# Nanobody replacements at the interface with a molybdenum transporter subunit

Target, the molybdenum ABC transporter ATP-binding protein from Alcaligenaceae: MKNKPLAVIVFEDDGNEAVMTMWNAVAAMKQRQLRVGGLLNKKDAAGGYIGEVICSVNDDREYTILVSRGAGASGCRLDSVALAESSEVPREALDQGVDVLVINKFGVAEAEGNGLLAEMTRAASEGVPVLAAVHQKYADAWRSYSGDLGVELFPMVEEVMAWLDAQLAED

Starting nanobody (VHH): EVQLVESGGGLVQPGGSLTLSCAASGFTISTFFLAWYRQAPGKKRELVAYISPRGNSDYMKSVKGRFTISRDNAKNSVYLQMNSLRAEDTAVYYCAARNGATGSSYWGQGTLVTVSS

Backbone model:
Amino acid sequence: MKNKPLAVIVFEDDGNEAVMTMWNAVAAMKQRQLRVGGLLNKKDAAGGYIGEVICSVNDDREYTILVSRGAGASGCRLDSVALAESSEVPREALDQGVDVLVINKFGVAEAEGNGLLAEMTRAASEGVPVLAAVHQKYADAWRSYSGDLGVELFPMVEEVMAWLDAQLAED
Amino acid sequence: EVQLVESGGGLVQPGGSLTLSCAASGFTISTFFLAWYRQAPGKKRELVAYISPRGNSDYMKSVKGRFTISRDNAKNSVYLQMNSLRAEDTAVYYCAARNGATGSSYWGQGTLVTVSS
Repeated sequence: MKNKPLAVIVFEDDGNEAVMTMWNAVAAMKQRQLRVGGLLNKKDAAGGYIGEVICSVNDDREYTILVSRGAGASGCRLDSVALAESSEVPREALDQGVDVLVINKFGVAEAEGNGLLAEMTRAASEGVPVLAAVHQKYADAWRSYSGDLGVELFPMVEEVMAWLDAQLAED
Repeated sequence: EVQLVESGGGLVQPGGSLTLSCAASGFTISTFFLAWYRQAPGKKRELVAYISPRGNSDYMKSVKGRFTISRDNAKNSVYLQMNSLRAEDTAVYYCAARNGATGSSYWGQGTLVTVSS
């Protein structure tokens, strides 16, 4: 039977719905006593999320991965060093054993073969399901990377949990 | 032998209504996520609406409040009620079914909806 351990929520907008769906899915996974590890964008006090900051789903570790270009400048750039440092979180989760790994996004770094791609690949090779989000502009890169191991999900907790149940079921 | 067959497309005036139907054969829809997509000439196929096995649904912003997706598991069918149609809704509409666990997708052949002013 074919296995689909690499799942993404594809989005075309700012990604708020996708990130919120992933956080709600993490809550549902934990409610079921599943061991969840990984990184998601930090929620703000207003119920949205902070795109610049990713955090561990299990503890208070945070990484600022988008950096302002300075006073008076607009826009942000990816801090590839901070993103690489954040890899300790999924790596430790895999070392300790988890039922599912969440990665905030398959983005430009991952599309270029960097970022958190190694941790996603390791998880899949060890039989650990991976959930991430991907903006449509990187969807072709995602399909090329994931091949037959990949699946694209609607931004619905119900579909995420159905996918996860199938991956964790004994064949 | 798996098929999704759309029907109900046609020509309609702006402000009018149409109901699209999609009948499944060769599998049962009860555990599938169902969706309607559309593709206008020269544009990418876009997700219009989707509905879970439990009946939870959502819509793209431009059709929310005008379109309603529904499923009838007993008839093995999914529907799209389209109201207050606009010229921008002109497209080929496709029915899709997805097994969330396997990622397998089934697609219909499409039905043309033309909204002519």

All structures and binding outcomes were predicted by computer, and none was measured. Residues were numbered sequentially along each chain, without an antibody numbering scheme.

The site centred on a hydrophobic target loop, F154, P155 and M156, between a strand carrying E152 and L153 and a helix carrying the acidic E158 and E159. In the starting design, binder residues F33, A35, L47, Y50 and R98 surrounded target F154. Binder S52 and R54 made polar contacts with target E158, R98 formed a salt bridge with target E159, and binder D58 lay near target E17. Each candidate was made by replacements in the running best nanobody and compared with it.

## CDR positions around the target loop

The first candidate carried F32→Y and G100→A, and its modelled interaction was stronger than that of the starting design. In CDR3, G100 had only grazed target E159 and W163, whereas alanine rested against E159. Position 32 in CDR1 made no consistent contact with either side chain. The added methyl group may have filled a small gap, although an indirect contribution from Y32 could not be excluded. Both replacements entered the running best.

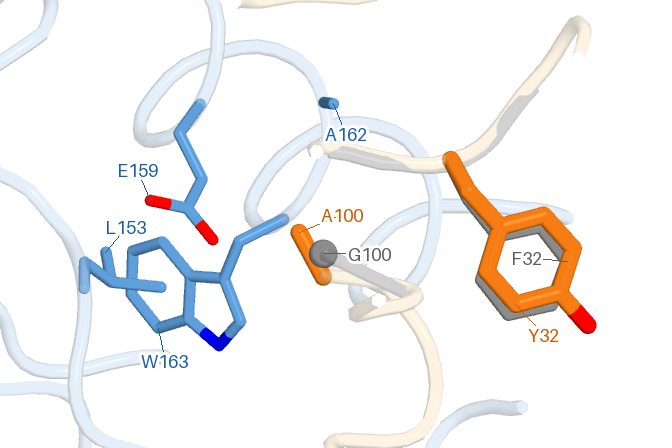
G100→A and F32→Y are shown with target L153, E159, A162 and W163, with old side chains in gray, new ones in orange and target residues in blue. Dashes in these pictures mark polar contacts in a single prediction; the description keeps to bonds found in a majority of the models.

S52→R with D58→P made the modelled interaction far weaker. In CDR2, S52 had touched target M156 and hydrogen-bonded to E158, while D58 had faced the like charge of target E17. The candidate could not be placed reliably, so its new contacts were unknown. Arginine may have been too large for the serine's position despite its complementary charge, and proline may have distorted the backbone.

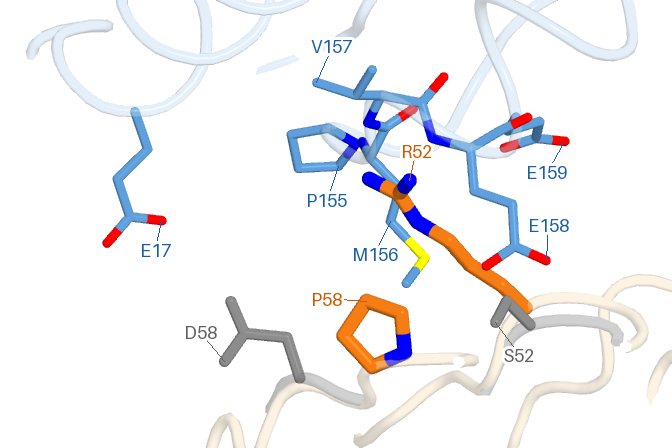
S52→R and D58→P are laid onto the earlier design's pose, with target E17, M156 and E158.

With D58→H and R98→K, the modelled interaction was also much weaker. R98 in CDR3 had hydrogen-bonded to the backbone of target E152, lain against F154 and paired with E159. No dependable complex emerged after the change. Lysine retained the charge but lacked the broad guanidinium group that probably served several partners at once, though the histidine at 58 could also have been responsible.

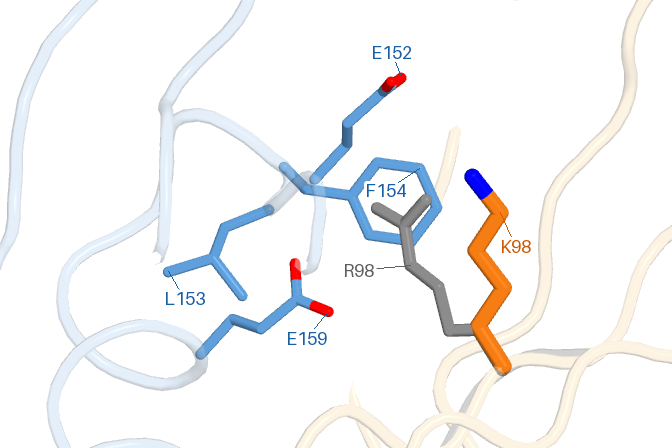
R98→K is shown with target E152, L153, F154 and E159.

Y50→I and N56→F, both in CDR2, greatly weakened the modelled interaction. Y50 had covered target F154, P155 and M156, and N56 had hydrogen-bonded to target E158. The new binding orientation was uncertain. Isoleucine offered no flat ring for the hydrophobic loop and phenylalanine no side-chain donor for the carboxylate, so either could have contributed.

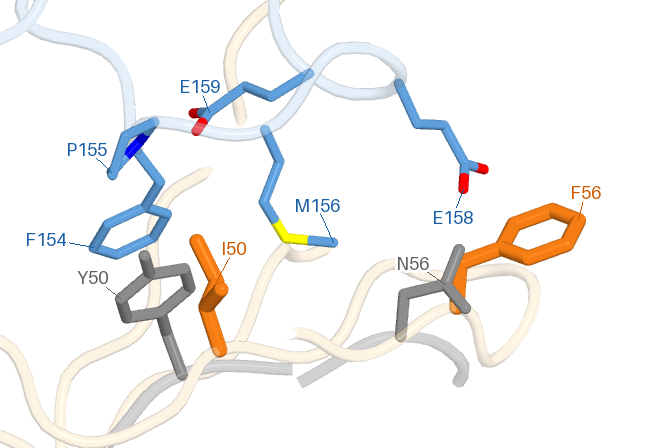
Y50→I and N56→F are shown with target F154, P155, M156 and E158.

The candidate bearing S57→K and D58→K had a far weaker modelled interaction. S57 had brushed target M156, and D58 had sat near target E17. Reversing the charge at 58 might have been expected to attract E17, but no trustworthy arrangement was found, and the earlier contacts did not explain the loss. The running best still carried only Y32 and A100.

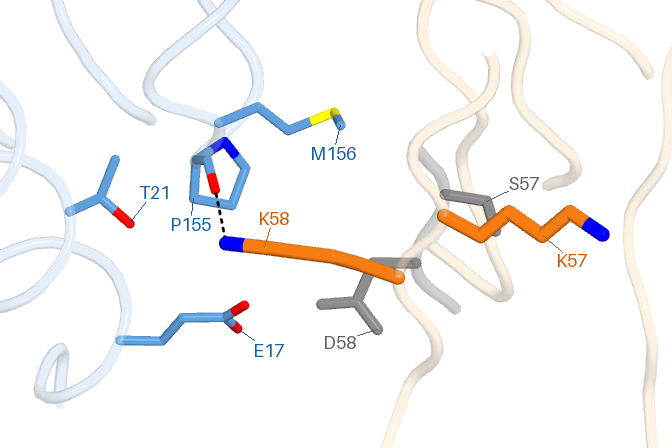
S57→K and D58→K are shown with target E17, T21, P155 and M156.

## The hydrophobic patch and the adjoining helix

Y50→W with G103→S left the modelled interaction about the same. Tryptophan covered target F154, P155 and M156 as tyrosine had, suggesting room for a larger aromatic ring. In CDR3, position 103 exchanged a marginal contact with target V151 for one with K2, and binder A100 lost its packing against target E159. Neither replacement was kept.

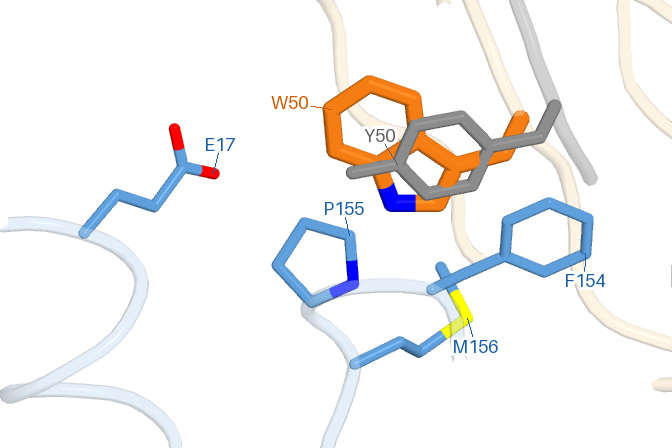
Y50→W is shown with target E17, F154, P155 and M156.

After R54→S and S104→D, the modelled interaction became stronger. In the running best, R54 in CDR2 had leaned against target E158 without the salt bridge seen at the start. S54 hydrogen-bonded to E158 through both its backbone and its side chain, so a short donor may have fitted this carboxylate better than a long, flexible cation. Position 104 in CDR3 had no persistent contact before or after, and its share was not isolated. Both replacements were carried forward.

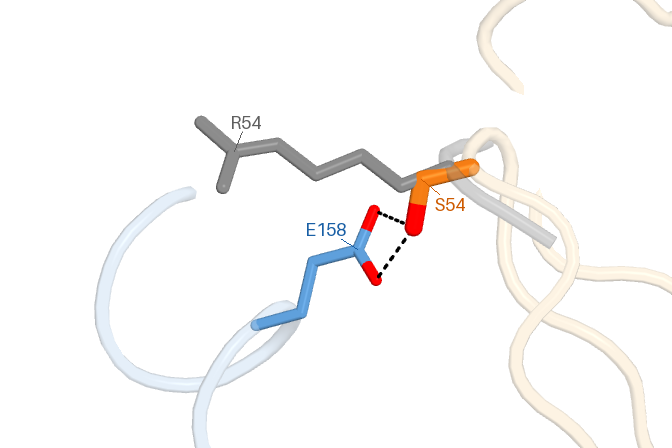
R54→S is shown with target E158.

F33→R together with A100→K weakened the modelled interaction sharply. F33 in CDR1 had spanned target F154, M156, E158 and E159, and A100 in the running best lay against target E159 and W163. The candidate had no well-defined placement. Although both new side chains complemented the acidic helix in charge, the loss of aromatic packing or crowding at 100 may have outweighed any attraction.

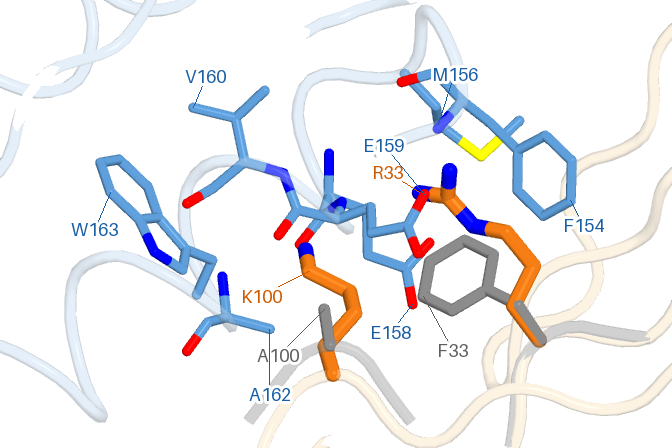
F33→R and A100→K are laid onto the earlier design's pose, with target F154, M156, E158, E159 and W163.

A much weaker modelled interaction followed P53→Y and G103→E. Both original residues had made only glancing contacts, P53 with target E158 and G103 with target K4, and the new contacts could not be assigned. Such light contacts did not explain the size of the loss. One possibility was that proline shaped the CDR2 turn that presented S52 and S54 to the target.

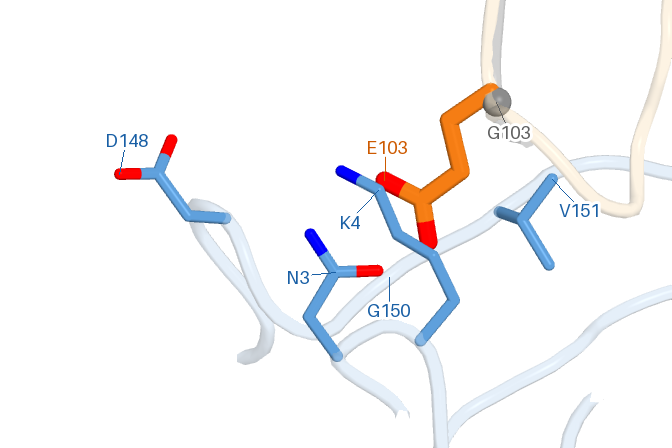
G103→E is laid onto the earlier design's pose, with target N3, K4, D148 and V151.

With F33→W and A100→F, the modelled interaction again became far weaker. Both replacements added bulk where the nanobody already met the target, F33 across the loop and helix and A100 at target E159 and W163. No reliable orientation was obtained. Crowding at either position was a plausible cause.

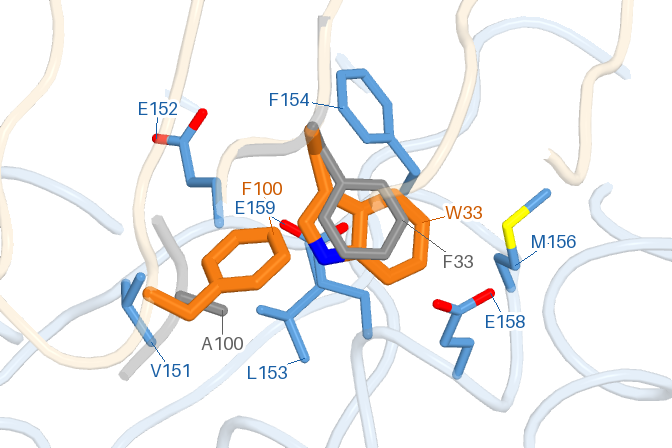
F33→W and A100→F are laid onto the earlier design's pose, with target L153, F154, M156 and E159.

F33→Y paired with D58→T greatly weakened the modelled interaction. Tyrosine added just a hydroxyl to the ring that had touched target F154, M156, E158 and E159, while threonine removed the negative charge near target E17. The resulting geometry was uncertain. The hydroxyl may have been hard to accommodate in a packed position, but its effect could not be separated from that of T58.

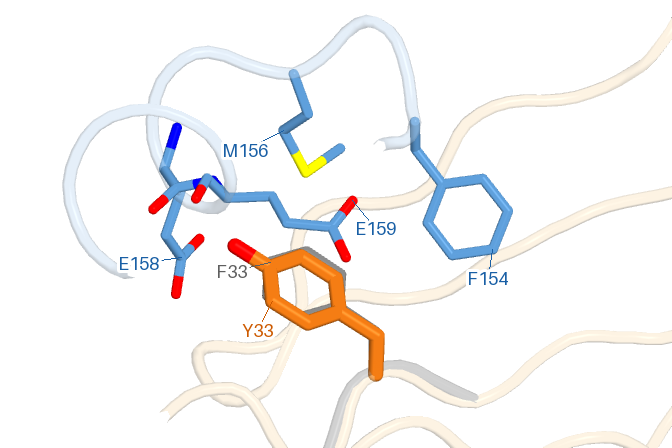
F33→Y is laid onto the earlier design's pose, with target F154, M156, E158 and E159.

Combining F33→R and Y50→I gave a far weaker modelled interaction. This removed both aromatic rings that had covered target F154 and M156, and the candidate found no convincing position on the target. Each replacement had already appeared in a much weaker prediction with a different partner, which supported a role for the rings without isolating either.

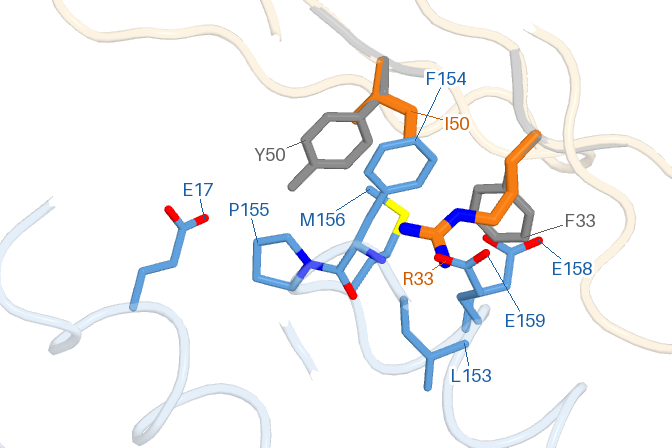
F33→R and Y50→I are laid onto the earlier design's pose, with target F154, P155, M156, E158 and E159.

The modelled interaction was weaker with Y50→H and R98→S. Histidine retained only target M156 of the three loop residues that tyrosine had covered. Serine still touched target F154 and hydrogen-bonded to E159, but lacked the arginine's salt bridge and its contacts with target E152 and L153. In the framework, binder Y37 came to lie against target F154 as L47 shifted from that residue to target P155. Binder S54 also lost its backbone bond to target E158. The smaller side chains apparently supported a rearranged, less complete interface, and the running best was unchanged.

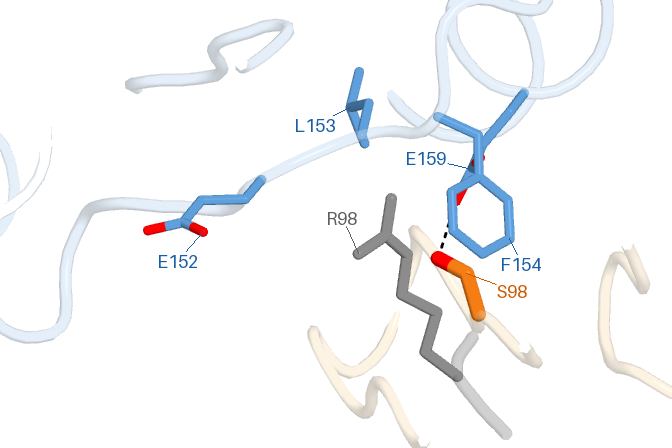
R98→S is shown with target E152, L153, F154 and E159.

## The periphery and CDR2

T28→S in CDR1 and S105→L in CDR3 weakened the modelled interaction. Neither position engaged the target consistently before or after, but binder R98 lost its contact with target L153. An indirect effect on loop shape was possible, though the contacts offered no clear explanation.

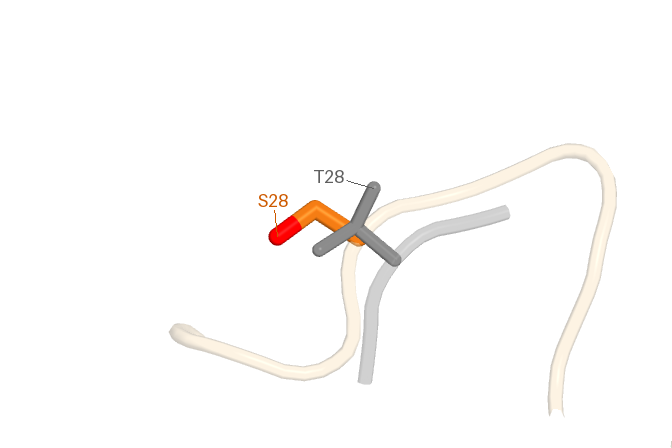
T28→S is shown, with no target residue close enough to be drawn.

For S52→Q with P53→E, the modelled interaction was much weaker. S52 had hydrogen-bonded to target E158 and P53 had skimmed the same residue, but the candidate's own contacts remained undetermined. Glutamine may have been too long to preserve the bond, and glutamate both removed the proline's constraint and put a negative charge where it could have repelled E158.

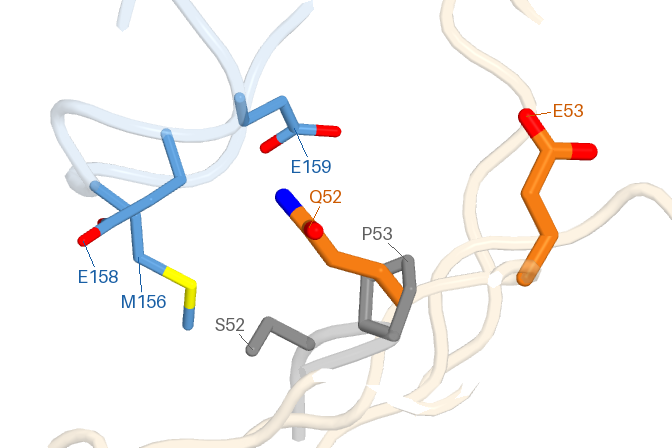
S52→Q and P53→E are shown with target M156, E158 and E159.

S52→M and S54→I likewise produced a far weaker modelled interaction. Both serine hydroxyls had hydrogen-bonded to target E158, and no credible complex was predicted without them. Larger, nonpolar side chains would probably have shielded the carboxylate from water while offering it no replacement partners.

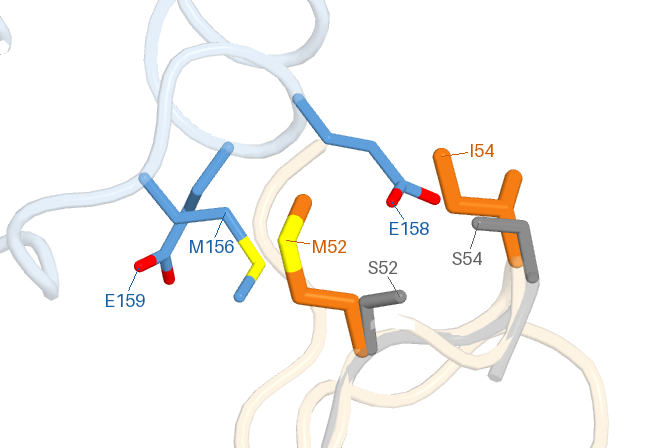
S52→M and S54→I are laid onto the earlier design's pose, with target M156, E158 and E159.

D58→G with S105→Q strengthened the modelled interaction. Glycine removed the carboxylate near target E17, and neither new residue made a lasting contact. Elsewhere, framework K44 gained a salt bridge with target D140 and binder S52 settled against target E158, while R98 and A100 lost their packing against target L153 and W163, respectively. Relief of repulsion may have helped, yet proline, histidine, lysine and threonine had also removed that charge in candidates predicted to be far weaker. Their partner replacements, the small size of glycine or an effect of Q105 could have made the difference. This candidate became the running best.

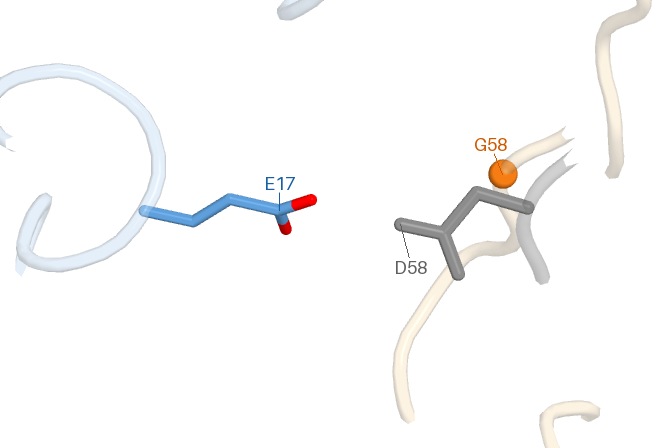
D58→G is shown with target E17.

Y50→F and P53→S made the modelled interaction far weaker. Phenylalanine still covered target F154, P155 and M156, and S53 touched target E158 as lightly as proline had. However, binder S52 lost its packing against E158 and S54 lost its backbone hydrogen bond to it. This fitted a role for proline in holding the turn, as did the other candidates altered at 53, although loss of the tyrosine hydroxyl could also have mattered. Neither replacement was retained.

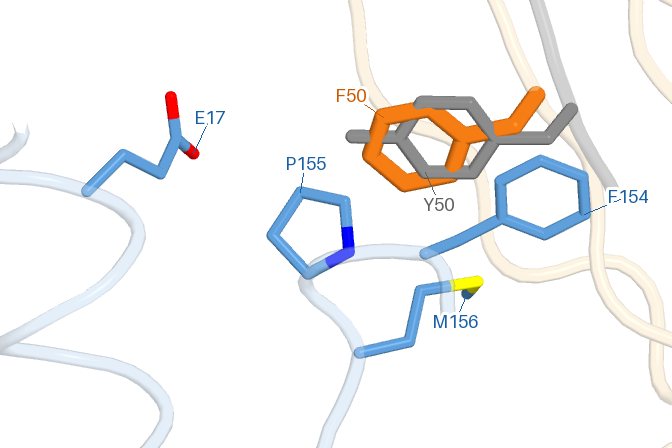
Y50→F is shown with target E17, F154, P155 and M156.

## The interface as a whole

The best design overall: EVQLVESGGGLVQPGGSLTLSCAASGFTISTYFLAWYRQAPGKKRELVAYISPSGNSGYMKSVKGRFTISRDNAKNSVYLQMNSLRAEDTAVYYCAARNAATGDQYWGQGTLVTVSS

It carried F32→Y, R54→S, D58→G, G100→A, S104→D and S105→Q. Its modelled interaction was far stronger than that of the starting nanobody, and its interface was predicted with moderate confidence. One like-charge pairing was present, between framework E46 and target E12, and no candidate had altered that position.

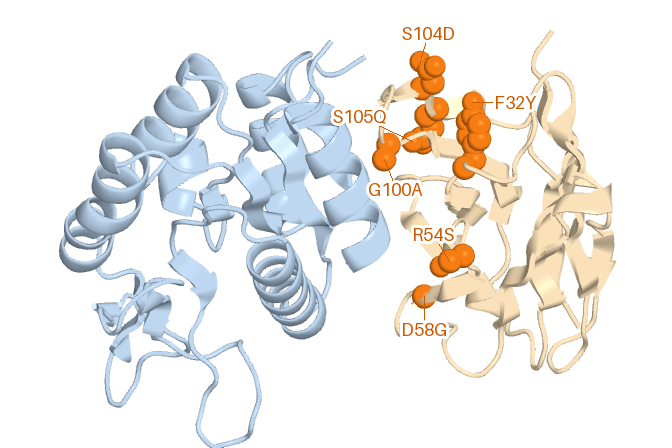
The whole final complex is shown with the target in pale blue, the binder in pale orange and the side chains that differ from the start as orange spheres.

Because replacements always came in pairs, preferences at single positions remained inferences. The predictions favored aromatic cover for the target's F154–M156 loop, with phenylalanine at binder position 33 and tyrosine, or possibly tryptophan, at 50, supported by A35 and L47. For target E158 they favored short hydrogen-bond donors, S52 and S54, on either side of P53. They also favored arginine at 98 to link target E152, F154 and E159, a small alanine at 100, and glycine in place of aspartate at 58 near target E17.

The changes to avoid, according to the predictions, were replacing F33 or P53, removing the large ring at 50, shortening R98, and adding bulk at 52 or 100. Although the site was acidic, every candidate that introduced an arginine or lysine had a far weaker modelled interaction, so close fit and well-placed hydrogen bonds appeared to count for more than added positive charge.